# Designing a minibinder against Xre

A tryptophan near the C-terminus of Xre, an HTH-type transcriptional regulator from Bacillales, offers its broad ring to both helices of a 65-residue minibinder. The site around it mixes hydrophobic and charged side chains. All structures and binding effects here are computed rather than measured, so they may be mistaken.

Target sequence: MLGERLTKLRKNKKMTQQGLAKELQISRSSLSQYEINKRQPDYETLKLIANYFHVSIDYLITGNIYSESPDEMWKELLDPKTQIFFKDLQNAPEEKIDELIRFWEFIQERDKKK

Starting binder: SPPEEMLEAMANVYQRMLRKLVRRLREENPGDSEEEIERRIRELEVEVYEFLQYLVRLIARGASQ

Each trial makes replacements in the incumbent, the best design so far. Residues belong to the binder unless marked as Xre's or the target's.

## Trial 1

What happens with Leu18 to Met, Val46 to Pro and Ile59 to Val?

Result: Predicted binding is about the same, and the starting design stays.

Position 18, in helix 1, lets go of target Met1, and position 46, in helix 2, of target Ile65. The smaller Val59 still rests against Xre's Lys81, Thr82 and Phe85. The lost contacts appear to matter little.

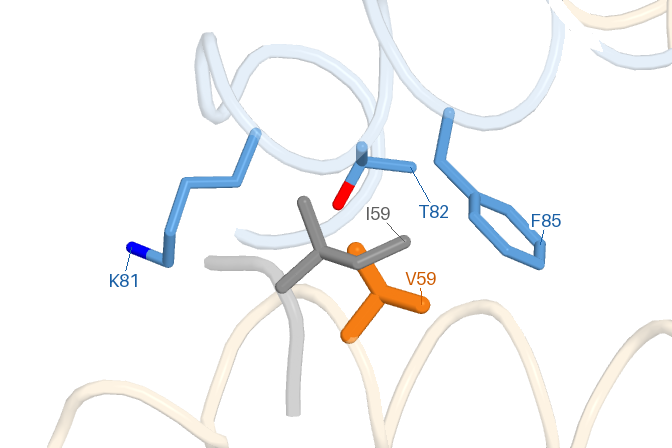
Ile59 to Val beside target Lys81, Thr82 and Phe85, with the old side chain gray, the new one orange and target residues blue. The close-ups each come from a single predicted structure, whose polar contacts are dashed; the text follows the consensus of the predictions, so the two can differ.

## Trial 2

How does helix 1 respond to Met6 to Val, Leu7 to Met and Gln15 to Tyr?

Result: The calculation favors the set, which becomes the incumbent.

Gln15 lay against target Gln40, whereas Tyr15 hydrogen-bonds to the backbone of target Pro41 and reaches Xre's Asp42, Tyr43, Leu46 and Ile61. Val6 keeps target Leu77 and Gln83 but gives up Thr82 and Phe86, while Met7 trades target Tyr43 for Leu77. The new ring may cover hydrophobic surface better, though its share cannot be separated.

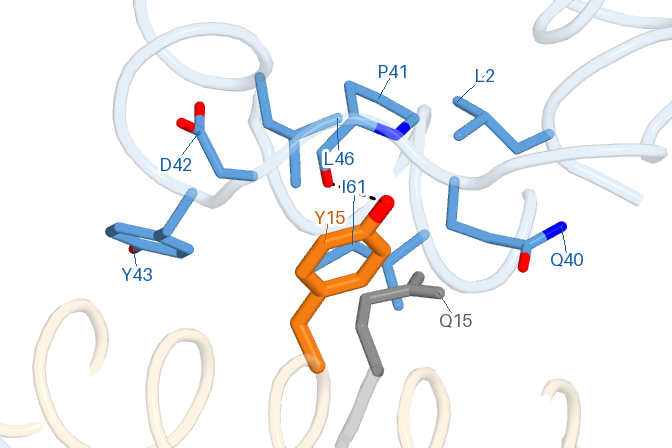
Gln15 to Tyr among target Gln40, Pro41, Tyr43, Leu46 and Ile61.

## Trial 3

What follows from Glu8 to Ala and Ala11 to Val, both in helix 1?

Result: This design is predicted to bind better, and both replacements carry forward.

Ala8 packs against target Tyr43, where Glu8 made a hydrogen bond involving the backbone. Ala11 only grazed the target, but Val11 settles on Xre's Tyr43 and Leu46. Compact nonpolar side chains plausibly suit this aromatic and aliphatic patch. Nearby, Glu4 gains a salt bridge to target Lys47.

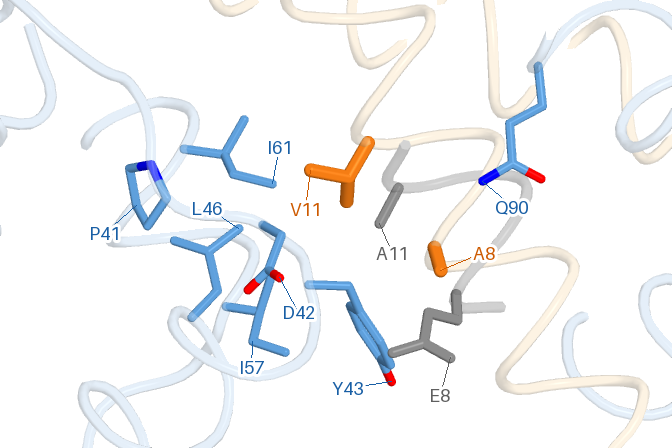
Glu8 to Ala and Ala11 to Val near target Tyr43, Leu46 and Ile61.

## Trial 4

Where do Glu4 to Asp, Asn12 to Ile and Tyr49 to Trp lead?

Result: The trio is favored by the calculation and enters the incumbent.

Asp4 keeps the bridge to target Lys47 and adds a hydrogen bond to target Tyr43. Ile12 leans on target Gln90, which asparagine hardly reached. In helix 2, Trp49 retains tyrosine's hydrogen bond to Xre's Asp58 and its packing on Ile61 and Thr62. A closer fit at any of these positions could contribute.

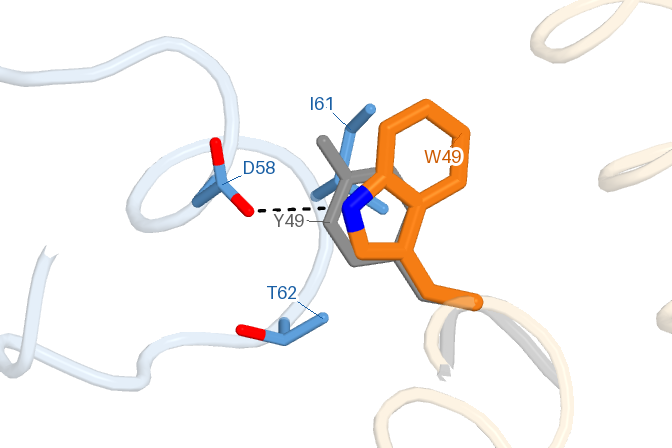
Tyr49 to Trp beside target Asp58, Ile61 and Thr62.

## Trial 5

What about Ile12 to Leu, Glu47 to Asn and Leu58 to Lys?

Result: The calculation finds little difference, so the incumbent stands.

Leu12 loosens from target Gln90, Asn47 withdraws from target Trp104, and Lys58 loses target Phe103. Val48 picks up contact with that tryptophan, which may compensate, or the weakened contacts may be peripheral.

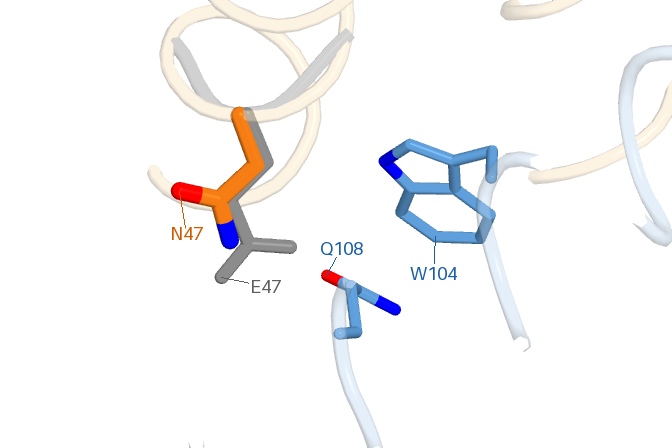
Glu47 to Asn near target Trp104 and Gln108.

## Trial 6

How do Asp4 to Glu, Val6 to Ile and Ala60 to Pro fare?

Result: The variant is predicted to bind worse and is dropped.

The longer Glu4 keeps its salt bridge but loses the hydrogen bond to target Tyr43. Ile6 adds target Thr82, and Pro60 touches Xre's Glu76 and Asp79 as alanine did. The missing bond is one possible cost; another is proline, which lacks the backbone NH that a helix uses.

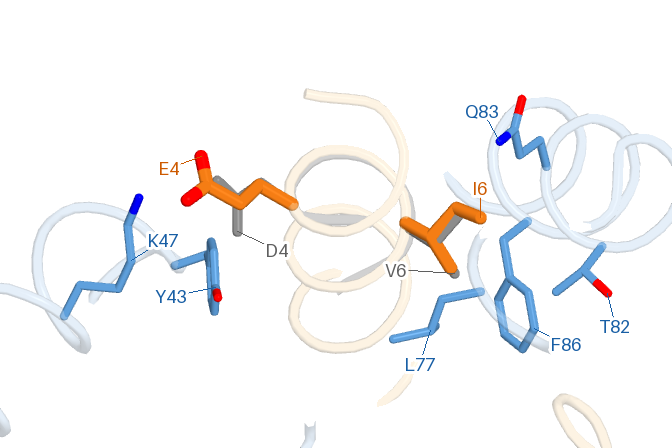
Asp4 to Glu and Val6 to Ile with target Tyr43, Lys47, Leu77, Thr82 and Phe86.

## Trial 7

What is the effect of Met7 to Ala, Tyr15 to Glu and Trp49 to Tyr?

Result: The calculation strongly disfavors them, and none is kept.

Ala7 cannot span Xre's Tyr43 and Leu77 as methionine did. Glu15 leaves target Gln40, and Tyr49 merely brushes target Asp58, without tryptophan's hydrogen bond or packing. Tyrosine made those contacts in earlier designs, so its detachment probably depends on the surrounding changes.

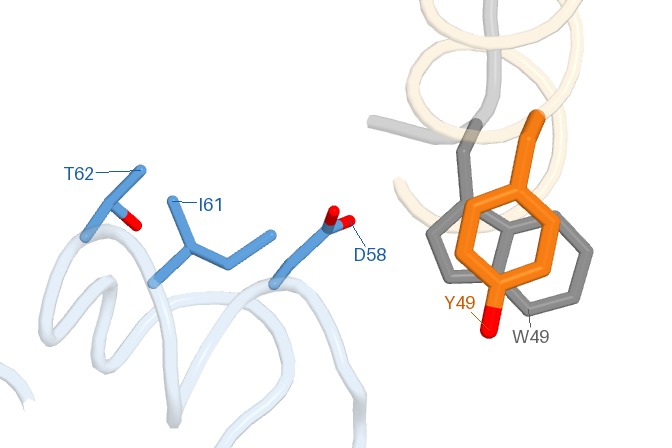
Trp49 to Tyr beside target Asp58, Ile61 and Thr62.

## Trial 8

How does helix 2 take Arg42 to Glu and Gln53 to Asn?

Result: Predicted binding is roughly level, leaving the incumbent in place.

The shorter Asn53 loses the hydrogen bond to target Asp58 and most contact with target Met73. Glu42, unlike arginine, bonds to the backbone of target Met1. Gain and loss may cancel.

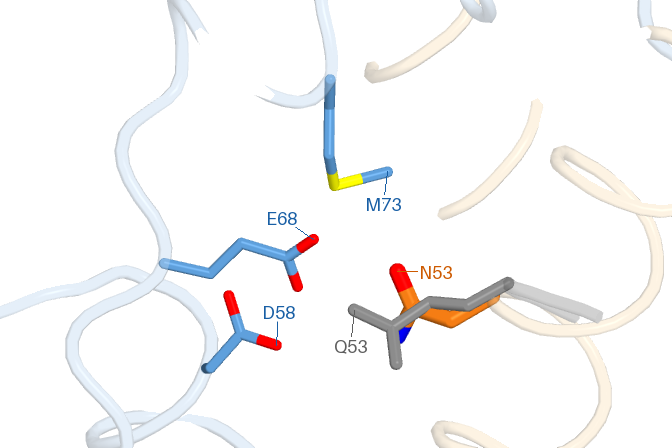
Gln53 to Asn near target Asp58, Glu68 and Met73.

## Trial 9

What comes of Asp4 to Tyr, Glu45 to Tyr and Phe51 to Met?

Result: This design is predicted to bind far worse and is set aside.

Replacing the acids removes salt bridges to Xre's Lys47 and Arg5, along with the hydrogen bond to its Tyr43. Phe51 nestled among target Leu100, Phe103 and Trp104, but Met51 reaches only the tryptophan. The binder also shifts on the target, perhaps because several separate anchors weaken together.

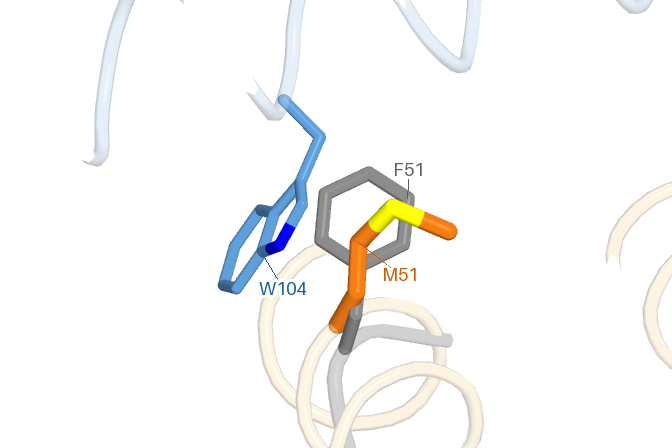
Phe51 to Met beside target Trp104, with the old binder overlaid on the new pose.

## Trial 10

What do Pro2 to Phe and Ile12 to Val do?

Result: The pair is disfavored by the calculation and discarded.

At the start of helix 1, where proline scarcely met the target, Phe2 contacts Xre's Leu78 and Gln83. Val12 still meets target Gln90. These contacts do not explain the decline.

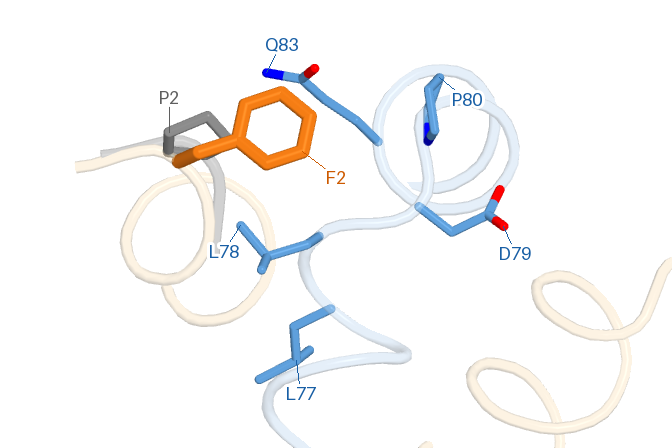
Pro2 to Phe near target Leu77, Leu78 and Gln83.

## Trial 11

How do Val13 to Ile and Leu21 to Lys, in helix 1, compare with the incumbent?

Result: Predicted binding worsens, so neither is adopted.

Ile13 keeps Xre's Leu89 and Gln90. Lys21 gains a salt bridge to target Glu105 but loses target Ile101, and Leu44 parts from target Trp104. An ion pair may be poor payment for hydrophobic packing around that ring, although crowding by Ile13 remains possible.

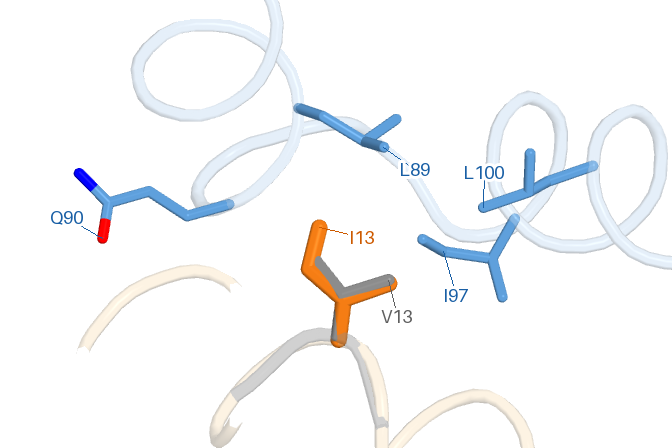
Val13 to Ile among target Leu89, Gln90, Ile97 and Leu100.

## Trial 12

What happens with Val6 to Thr and Tyr15 to Thr?

Result: The calculation disfavors the change, and the incumbent holds.

Thr6 retains target Leu77 but loses Xre's Gln83 and Phe86, while Thr15 still touches target Gln40. Threonine resembles valine with a hydroxyl in place of a methyl, which may suit the largely nonpolar surroundings of position 6 less well. Losing the ring at 15 could also count.

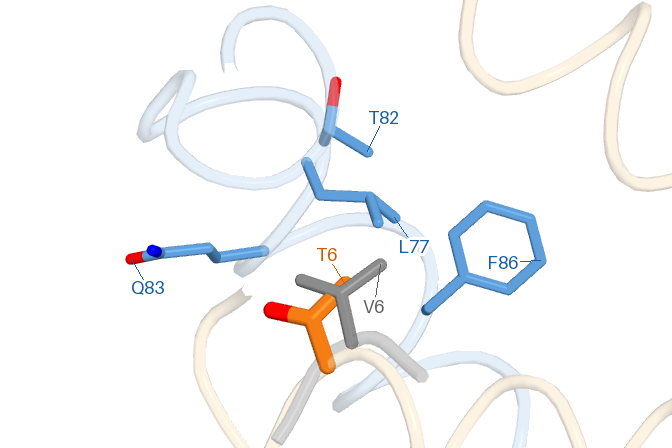
Val6 to Thr among target Leu77, Thr82, Gln83 and Phe86.

## Trial 13

Where do Tyr14 to Trp, Glu47 to Thr and Val56 to Met take the design?

Result: It is predicted to bind worse and goes no further.

Trp14 stays against target Ile61 but lacks tyrosine's hydrogen bond to that residue's backbone. Thr47 adds target Gln108 and Met56 adds target Met73, while Glu45 loses its bridge to target Arg5. The lost polar links may outweigh the extra packing.

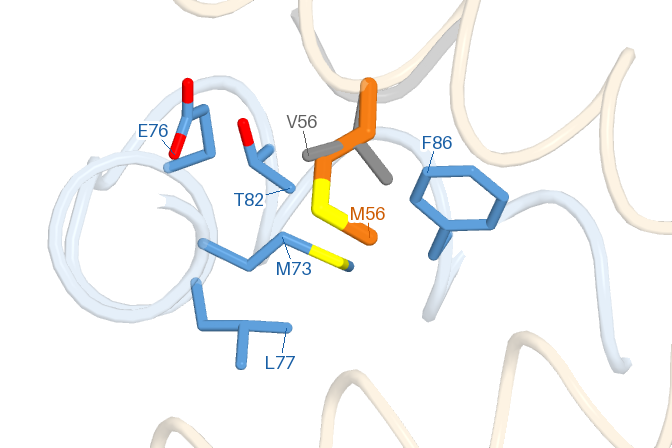
Val56 to Met among target Met73, Glu76, Leu77, Thr82 and Phe86.

## Trial 14

What about Arg16 to Glu and Leu44 to Gly?

Result: Heavily disfavored by the calculation, the pair is rejected.

From helix 1, Arg16 bonded to the backbone of Xre's Gln90 and Ala92 and paired with its Glu94. Glutamate cannot donate those bonds, carries the opposite charge and keeps only target Ile97. Gly44 abandons target Trp104 and may loosen helix 2. Either replacement could be costly.

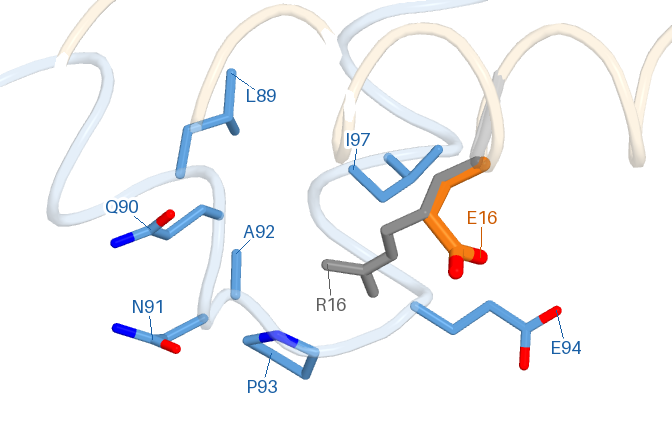
Arg16 to Glu near target Gln90, Ala92, Glu94 and Ile97.

## Trial 15

How do Ile12 to Val and Ala63 to Glu fare?

Result: The prediction hardly moves, and the incumbent is retained.

Val12 preserves contact with target Gln90, and position 63, late in helix 2, has no lasting partner either way. Valine's tolerance here hints that Phe2 was the liability in trial 10.

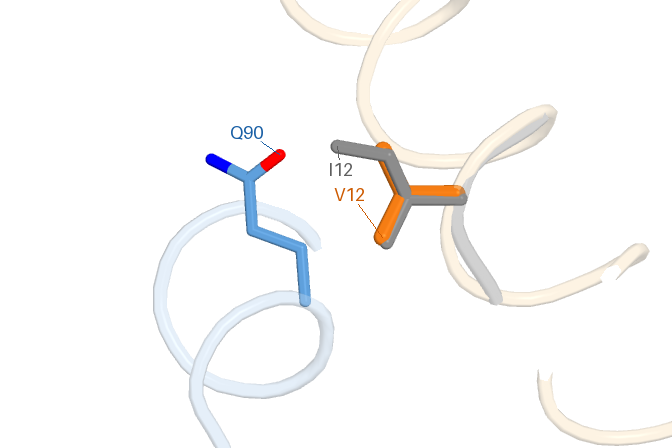
Ile12 to Val beside target Gln90.

## Trial 16

What follows from Asp4 to Ser, Ala8 to Glu and Arg61 to Trp?

Result: Worse binding is predicted, so the set is left behind.

Ser4 makes neither aspartate's hydrogen bond to target Tyr43 nor its bridge to target Lys47. Glu8 still lies on that tyrosine, while Trp61 forfeits a bridge to target Glu76. Losing charge pairs on both helices is a plausible cause.

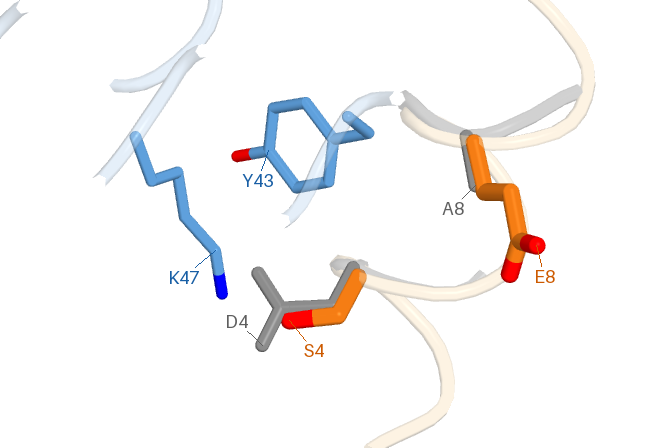
Asp4 to Ser and Ala8 to Glu near target Tyr43 and Lys47.

## Trial 17

What is the effect of Met7 to Phe, Gln53 to Arg and Ala63 to Gly?

Result: The calculation disfavors this variant, and the incumbent remains.

Phe7 adds target Met73, Arg53 exchanges a hydrogen bond with target Asp58 for a salt bridge, and Gly63 skims target Lys81. The contacts offer no clear reason, though extra bulk or glycine's flexibility might carry a cost.

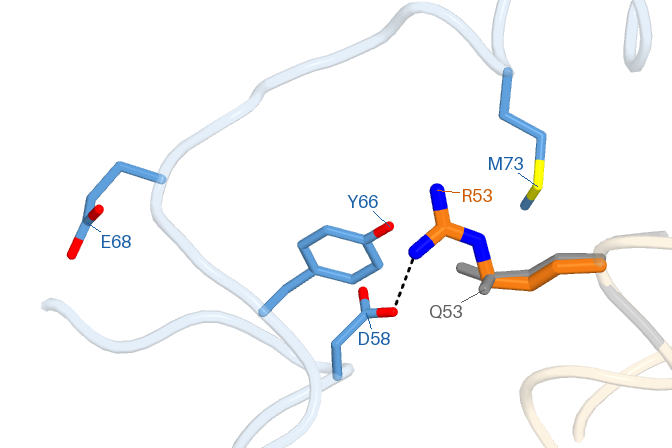
Gln53 to Arg among target Asp58, Tyr66, Glu68 and Met73.

## Trial 18

What do Ala8 to Ile, Lys20 to Leu and Ala60 to Tyr bring?

Result: The design is predicted to bind worse and is not kept.

Leu20 preserves lysine's packing but cannot bridge to Xre's Glu94 and Asp98, and Arg16 loses its own bridge to that glutamate. Ile8 stays on target Tyr43, and Tyr60 adds target Lys75. The acidic patch probably prefers a positive partner, though the larger side chains at 8 and 60 may share responsibility.

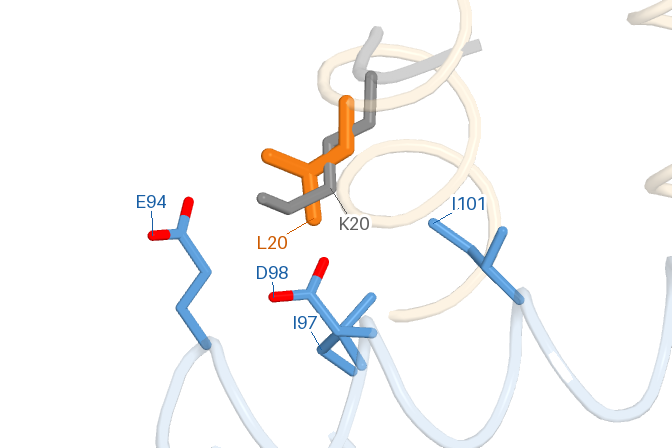
Lys20 to Leu beside target Glu94, Ile97, Asp98 and Ile101.

## The overall best

The incumbent from trial 4 finishes first and is predicted to bind far better than the start, with a confidently modelled interface. It carries Asp4, Val6, Met7, Ala8, Val11, Ile12, Tyr15 and Trp49.

Final binder: SPPDEVMAAMVIVYYRMLRKLVRRLREENPGDSEEEIERRIRELEVEVWEFLQYLVRLIARGASQ

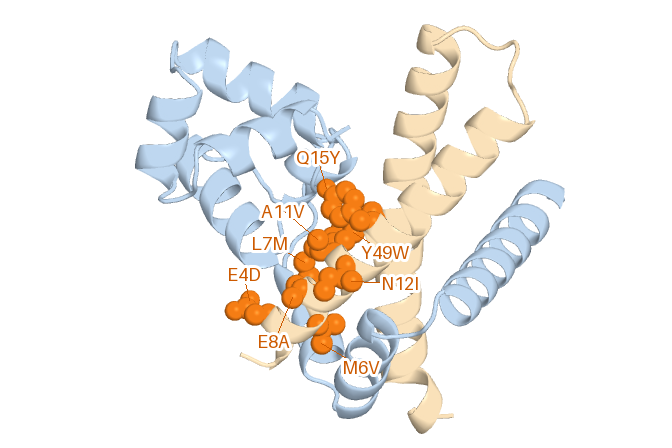
The final complex, with the target pale blue, the binder pale orange and side chains that differ from the start as orange spheres.

## What Xre wants from a binder

Because replacements came in groups, each position's role is an inference. Along helix 1, the predictions favor nonpolar side chains of modest size: Val6 and Met7 against target Leu77, and Ala8 and Val11 against target Tyr43. They also favor hydrophobic cover for target Trp104, supplied by Leu21, Leu44 and Phe51, and rings at Tyr14, Tyr15 and Trp49.

Among polar contacts, the predictions favor a short acid at 4 for Xre's Tyr43 and Lys47, and positive charges at 16 and 20 for its Glu94 and Asp98. Positions 12, 18, 46, 58 and 59 appear more forgiving.

The calculation disfavors sets that strip those charges, make the hydrophobic positions polar, or cut Met7 or Leu44 down to a stub. Added bulk is no dependable remedy, since several variants reach new target residues and are still predicted to bind worse.